The target was a helix-turn-helix domain-containing protein from Bradyrhizobium.

Target sequence: MMRRANEIDGIIGANLRFYRLMREMTQEQLGLAVGLSFQQIQKYEKALNRVAVSTLLDISKALDIPMVLFWTERQSAQSVTLEGREAQLPDAF

Starting binder sequence: SRRLSKQELVNRIFFYLALVIETRSSRRMRRYLRRAARYLRRYIDRTPPGLYARKEMERIYAGLRRLIGSRDEDHVREMARPYAEYIKILAQ

Folding the sequences together gives this model.
């Protein structure tokens, strides 16, 4: 079953923001790298505009992130909510 | 003590990054970051050179080292979960 277009735009926007942050880049810095304004980057991240494939390729190259990762939905890392108990871990040394 | 598997190393990284988010102590926060970074270093060292995933984990390692030196604790907490998520993607 194919995903609806607005759902995919949301995934791409969330991943665009995620991988931009992994590169410690502002929206303005990414925009400069791909010839877009920061406002255009912001709209992509909020899924207010669809990202053309050619633009996504430029972003993929600028961020050095494989293109497929932008439409692959992320799963949250399993978190363990614990108090700071350093002594609970085995001594692996 | 027995050698940790790659999955056990990842689990340790996640454990300490969760503690970074939860602690109110700056000293403990830095300690937990250092431990997460040490487990990530061990994971990286067991990953073949030249892989994209290894290069990306090196970037995360450098990012964790910068967080250890940061005085902006809110920023440290904001980055701990995204780093854990990216490690999960890269370790698959």
């Amino acid at each position: 079953m194919m995903r609806r277009a607005n759902e995919i735009d949301g995934i791409i926007g969330a991943n665009l923001r995620f991988y931009r942050l992994m590169r410690e880049m502002t929206q303005e810095q990414l925009g400069l790298a791909v010839g877009l304004s920061f406002q255009q980057i912001q709209k992509y991240e909020k899924a207010l505009n669809r990202v053309a494939v050619s633009t996504l390729l430029d972003i993929s190259k600028a961020l050095d992130i494989p293109m497929v990762l932008f439409w692959t939905e992320r799963q949250s890392a399993q978190s363990v909510t614990l108090e700071g108990r350093e002594a609970q871990l085995p001594d692996a040394f | 003590s027995r050698r940790l598997s790659k999955q056990e190393l990842v689990n340790r990284i996640f454990f300490y990054l969760a503690l970074v988010i939860e602690t109110r102590s700056s000293r403990r926060m830095r300690r937990y970051l250092r431990r997460a970074a040490r487990y990530l270093r061990r994971y990286i060292d067991r990953t073949p050179p030249g892989l994209y995933a290894r290069k990306e984990m090196e970037r995360i390692y450098a990012g964790l080292r910068r967080l250890i030196g940061s005085r902006d604790e809110d920023h440290v907490r904001e980055m701990a979960r995204p780093y854990a998520e990216y490690i999960k993607i890269l370790a698959q």

All structures and binding outcomes described here were computed, and none was measured experimentally.

## Trial 1

With Y52K/E85I, computed binding went down, and the starting design remained the template. The binder's Tyr52, in helix 3, had rested on target Pro66 and hydrogen-bonded to the backbone of Asp64. Its Glu85, in helix 4, had contacted target Phe18 and Ala77 and formed a salt bridge with Arg74. The variant could not be placed reliably on the target. Losing either the ring or the charge pair may have been responsible.

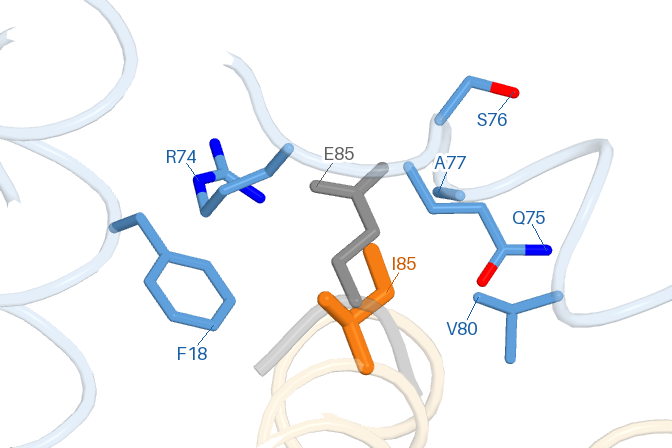
E85I near target Phe18, Arg74 and Ala77, with the old side chain in gray, the new one in orange and target residues in blue. Each close-up shows one of several predicted models, with close polar atoms joined by dashes; the text counts only contacts that most of the models share.

## Trial 2

F14M/Y86F left computed binding essentially unchanged and was not kept. In binder helix 1, Met14 grazed target Val80 and Gly84, where Phe14 had made no stable contact. In helix 4, Phe86 preserved the tyrosine's packing against target Phe18, Tyr19 and Met22 and also reached Ile65 and Leu69. The hydroxyl therefore seemed dispensable on this hydrophobic patch.

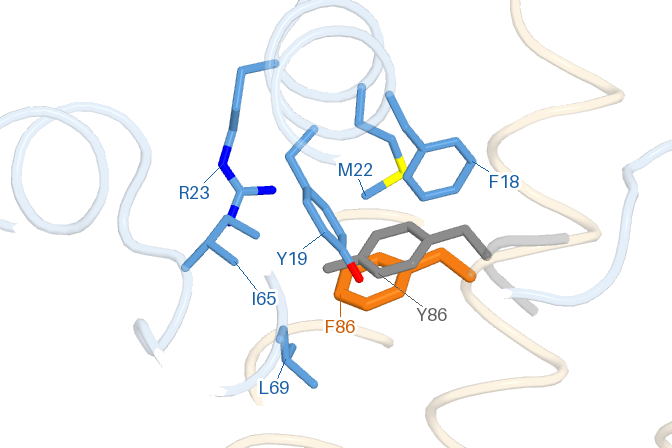
Y86F beside target Phe18, Tyr19, Met22, Ile65 and Leu69.

## Trial 3

Computed binding held steady with F15V/K88N, and the template stayed the same. The binder's Phe15 had lain against target Leu89, whereas the smaller valine met Arg85. Binder residue 88 only brushed target Gln75, whether lysine or asparagine. Neither original side chain appeared essential in this arrangement.

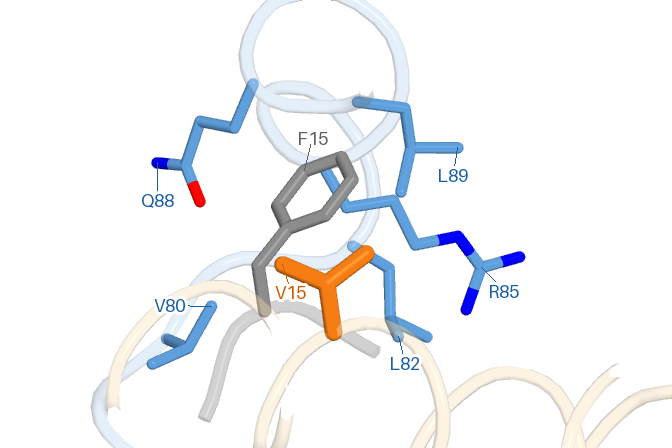
F15V with target Arg85 and Leu89.

## Trial 4

R59L/Y86H lowered computed binding and was discarded. Arg59, in binder helix 3, had formed a salt bridge with target Asp64 and lain along Arg23 despite their shared charge. Leucine could not supply that bridge, and histidine put a smaller, more polar ring where binder Tyr86 had covered the hydrophobic patch. Either could have mattered, but no dependable complex emerged to distinguish them.

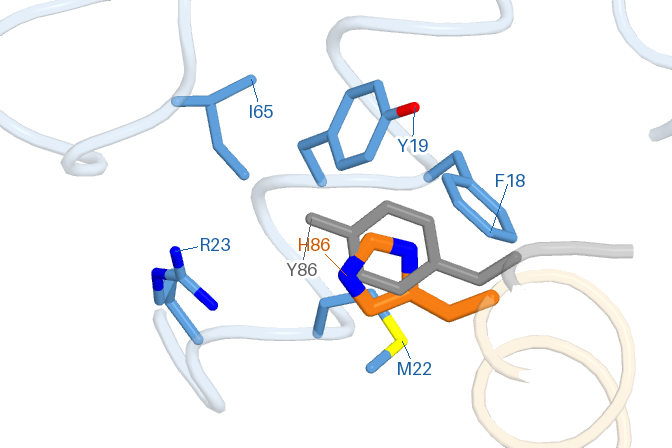
Y86H near target Phe18, Tyr19 and Met22.

## Trial 5

R12N/Y83R made little difference to computed binding and was not adopted. The binder shifted, and its residue 12, in helix 1, went from packing on target Pro90 to skimming Arg85. In helix 4, residue 83 exchanged contact with target Met22 for a salt bridge with Glu24, while binder Ile89 gained contact with target Phe18. These gains may have offset the losses.

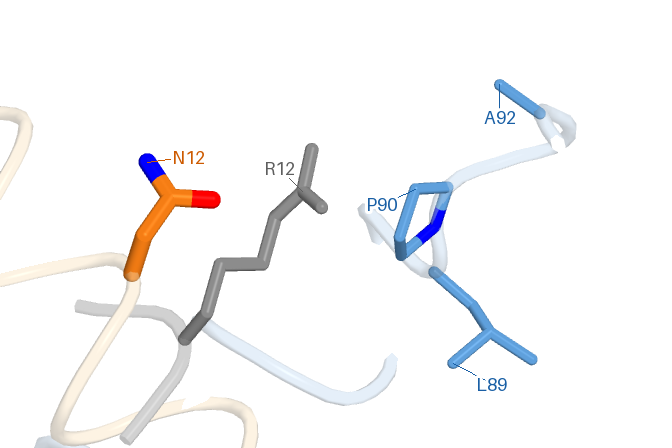
R12N with target Leu89, Pro90 and Ala92.

## Trial 6

With F14L/A18G/Y52F, computed binding went up, and this variant became the template. In helix 1, two binder positions that had lacked stable contacts now reached the target: Leu14 packed against Val80, and Gly18 lightly touched Ala87, Gln88 and Leu89. Binder Phe52 stayed on target Pro66 but gave up the hydrogen bond to Asp64.

The binder also moved. Its Arg12 gained contact with target Leu82 and a salt bridge with Glu83, and its Glu56 no longer lay close to the like-charged target Asp64. A better fit of helix 1 was a plausible explanation, although no single replacement could be credited.

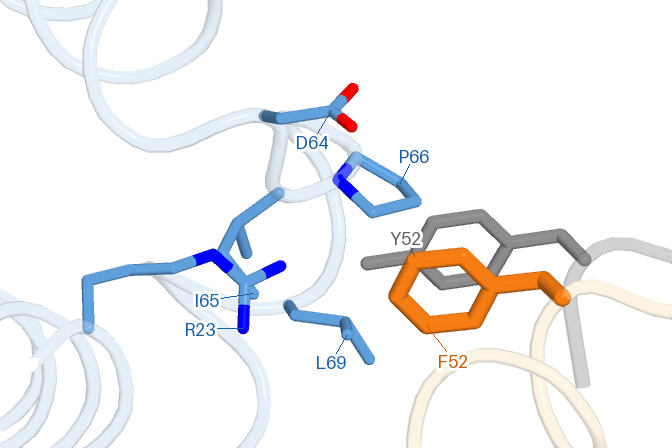
Y52F beside target Asp64, Pro66 and Leu69.

## Trial 7

Computed binding fell with R12N/L19W, so the template was retained. Binder Asn12 lost the arginine's contacts with target Leu82 and Glu83. The bulky Trp19, also in helix 1, lay on target Pro90, whereas leucine had met Ala87. As the binder shifted, its Ile21 left target Pro90 and its Glu22 lost a hydrogen bond to the backbone of target Gln88. The tryptophan may have displaced the helix, though R12N could also have contributed on this template.

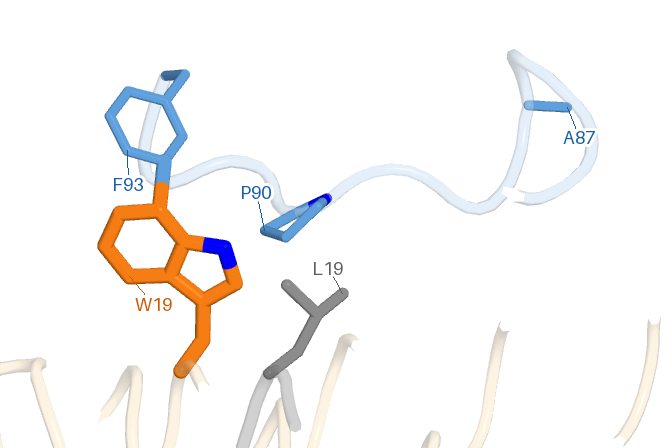
L19W near target Ala87, Pro90 and Phe93.

## Trial 8

I21V/K88E produced no clear change in computed binding and was set aside. Shortening binder residue 21 removed its contact with target Pro90, while Glu88 settled against target Ala77, which the lysine had only grazed. The binder shifted and its Arg12 lost the salt bridge to target Glu83, suggesting that this bridge was not essential.

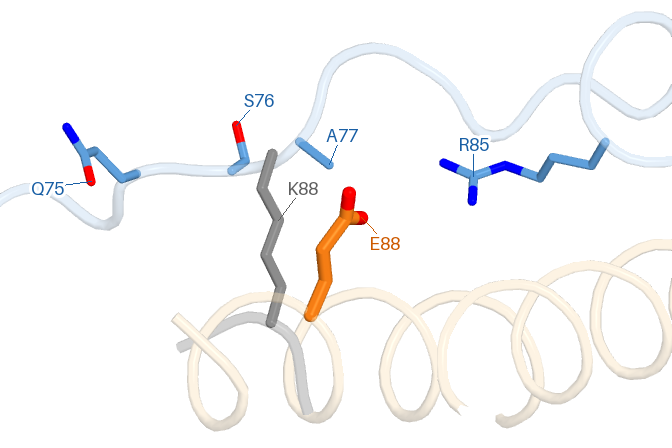
K88E with target Gln75, Ser76 and Ala77.

## Trial 9

F15L/F52L sent computed binding sharply down and was rejected. The binder's Phe15 had been nestled among target Val80, Leu82, Arg85, Glu86 and Ala87, and its Phe52 had covered target Pro66. With both rings gone, no reliable binding position was found. Aromatic rings stack well on proline, and valine had been tolerated at position 15, so position 52 was the likelier cause. That tolerance, however, came from an earlier template with fewer Phe15 contacts.

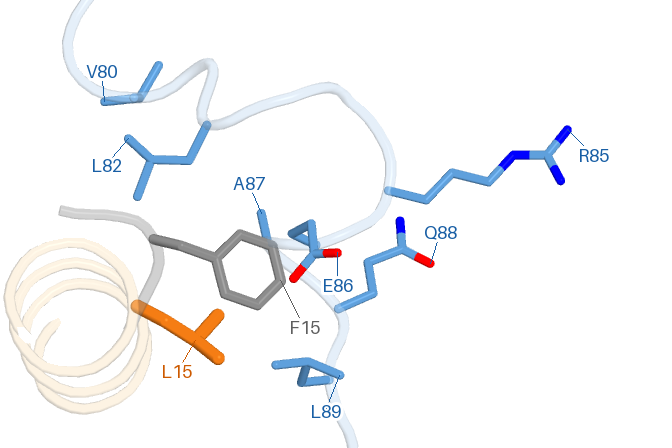
F15L among target Val80, Leu82, Arg85, Glu86 and Ala87.

## Trial 10

Y43L/P82L raised computed binding and became the new template. Binder residue 43, in helix 2, had no stable target contact before or after. In helix 4, Leu82 kept the proline's contacts with target Phe18 and Met22 but not Phe93. The binder shifted, bringing its Lys88 onto target Val80 and releasing its Arg12 and Leu14. Leucine may have filled the hydrophobic patch better and steadied the helix by restoring a backbone NH, but its effect was not isolated.

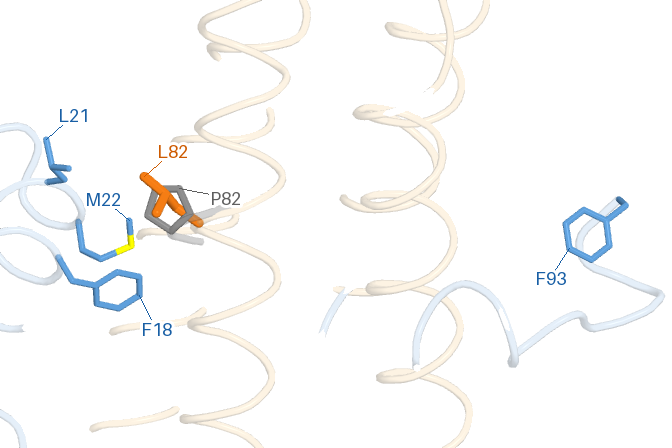
P82L beside target Phe18, Leu21, Met22 and Phe93.

## Trial 11

With Y16E/R59A/R81Q, computed binding went down, and the template stood. All three binder positions lost their target partners: residue 16 in helix 1 left Phe93, residue 59 left Arg23, and residue 81 in helix 4 left Ala77. The binder shifted, placing its Lys55 near the like-charged target Arg23. This second decline involving Arg59 suggested a role for its long side chain, although other replacements accompanied it both times.

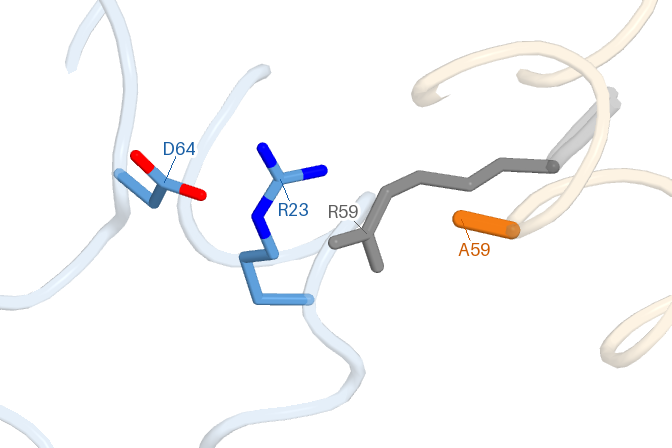
R59A near target Arg23 and Asp64.

## Trial 12

Computed binding dropped steeply with E56Q/K88Q, which was not carried forward. Glu56, in binder helix 3, had formed a salt bridge with target Arg23, whereas the neutral glutamine only brushed Asp64 and Ile65. Binder residue 88 traded packing on target Val80 for a hydrogen bond to Ser79. The lost bridge was the more likely cause, since earlier variants had tolerated changes at position 88.

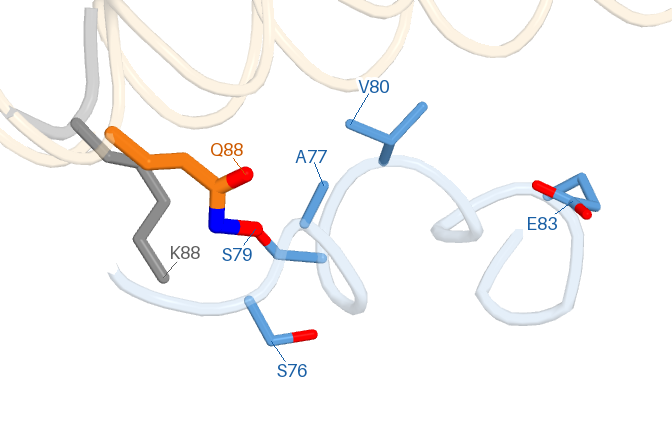
K88Q with target Ser79, Val80 and Glu83.

## Trial 13

Y39F/E56Q decreased computed binding and left the template in place. In binder helix 2, residue 39 lost only a faint contact with target Ala92, while Gln56 again gave up the bridge to target Arg23. Two declines sharing E56Q pointed to a need for negative charge there. The milder fall in this trial suggested that K88Q had added to the previous one.

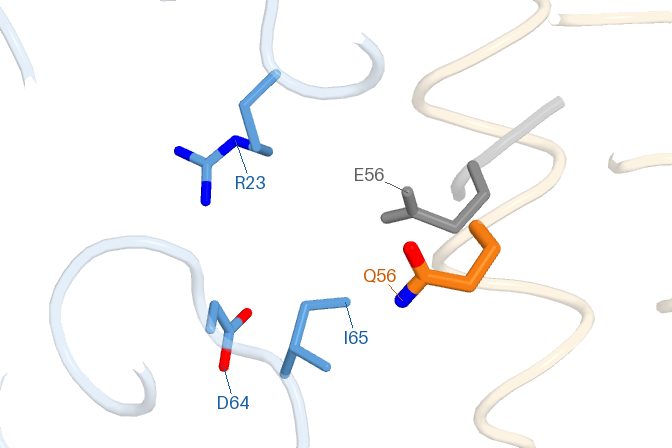
E56Q beside target Arg23, Asp64 and Ile65.

## Trial 14

Computed binding stayed about level with A84L/K88M, and neither replacement was kept. In binder helix 4, Leu84 packed against target Ala77, where alanine had just reached Val80. Binder Met88 maintained contact with target Val80 and added Gln75, and binder Glu85 gained a hydrogen bond to the backbone of target Ala77. The contacts did not explain why these additions brought no benefit.

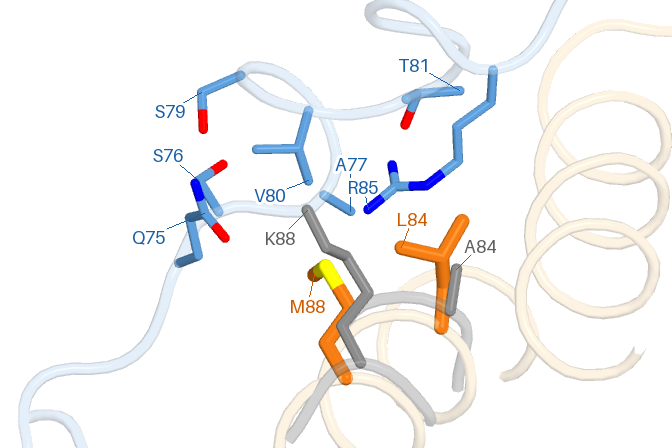
K88M and A84L near target Gln75, Ala77 and Val80.

## Trial 15

F15R/K55R/E85Y had no appreciable effect on computed binding, so the template was unchanged. The binder shifted, and its residue 15 moved from target Phe93 to Leu89. In helix 3, Arg55 lost the lysine's salt bridge with target Asp64. Binder Tyr85 gave up the bridge to target Arg74 but still packed against it and Phe18, adding contact with Ala77 and a hydrogen bond to the backbone of Gln75. This broader contact may have compensated for the missing charge pairs.

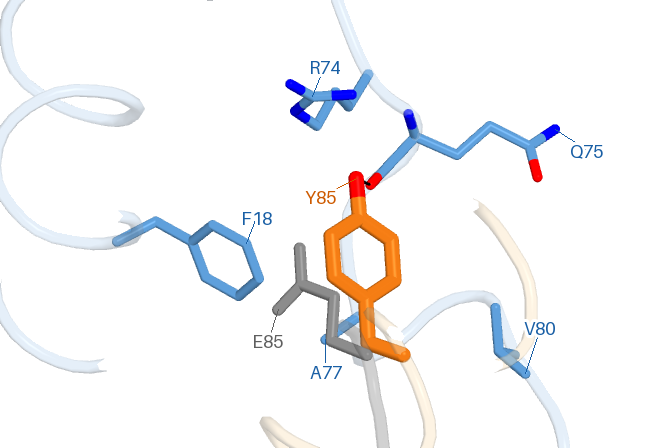
E85Y with target Phe18, Arg74, Gln75 and Ala77.

## Trial 16

With I89L/A91S, computed binding went up substantially, and the variant became the template. Near the end of binder helix 4, Ile89 had packed against target Arg74, whereas leucine lightly touched Tyr19, Leu69, Thr72 and Arg74. Binder residue 91 had no stable target contact in either form. In helix 1, binder Leu14 regained target Val80, and Phe15 gained Arg85 and Gln88. Leucine's shape may have let both helices seat better, but the light local contacts did not account for so large a gain.

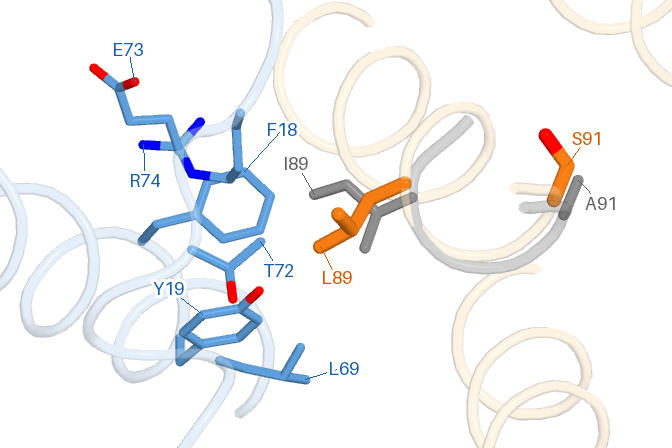
I89L and A91S with target Tyr19, Leu69, Thr72 and Arg74.

## Final design

The best design came from trial 16 and carried F14L/A18G/Y43L/Y52F/P82L/I89L/A91S. Its computed binding was far above that of the starting design, and its interface was modelled with confidence.

Final binder sequence: SRRLSKQELVNRILFYLGLVIETRSSRRMRRYLRRAARYLRRLIDRTPPGLFARKEMERIYAGLRRLIGSRDEDHVREMARLYAEYIKLLSQ

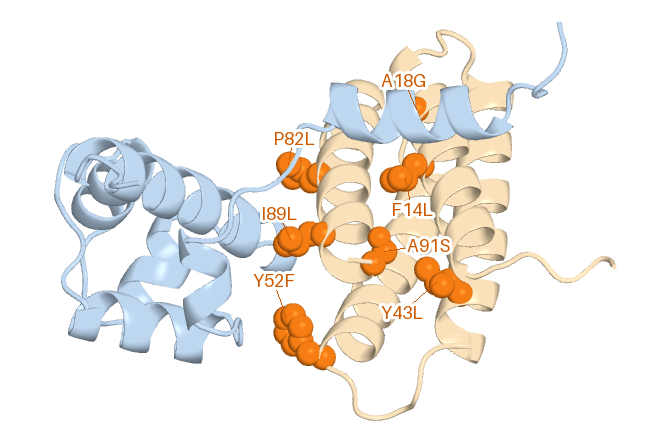
The final complex, with the target in pale blue, the binder in pale orange and side chains that differ from the start as orange spheres.

The predictions favored hydrophobic coverage of the target's Phe18, Tyr19, Leu21 and Met22 by binder helix 4, through Leu82, Tyr83 and an aromatic residue at 86, either tyrosine or phenylalanine. Nearby, the best design had leucine at 89 and Glu85 paired with target Arg74, although a variant with Tyr85 fared about as well as its template.

In binder helix 3, the predictions favored an aromatic ring at 52 over target Pro66, an acid at 56 opposite target Arg23, and arginine at 59, which reached target Asp64. Binder Arg66 added a salt bridge to target Glu24. Helix 1 supplied Leu14 against target Val80, Phe15 against target Gly84, Arg85 and Gln88, and Glu22 paired with target Arg85, but its contacts varied between designs.

On these predictions, the changes to avoid were neutralizing binder Glu56 and, less certainly because they came with other replacements, removing the ring at 52, shortening Arg59, or placing histidine at 86 or tryptophan at 19. Extra contacts from binder positions 84 and 88 were not enough to raise computed binding.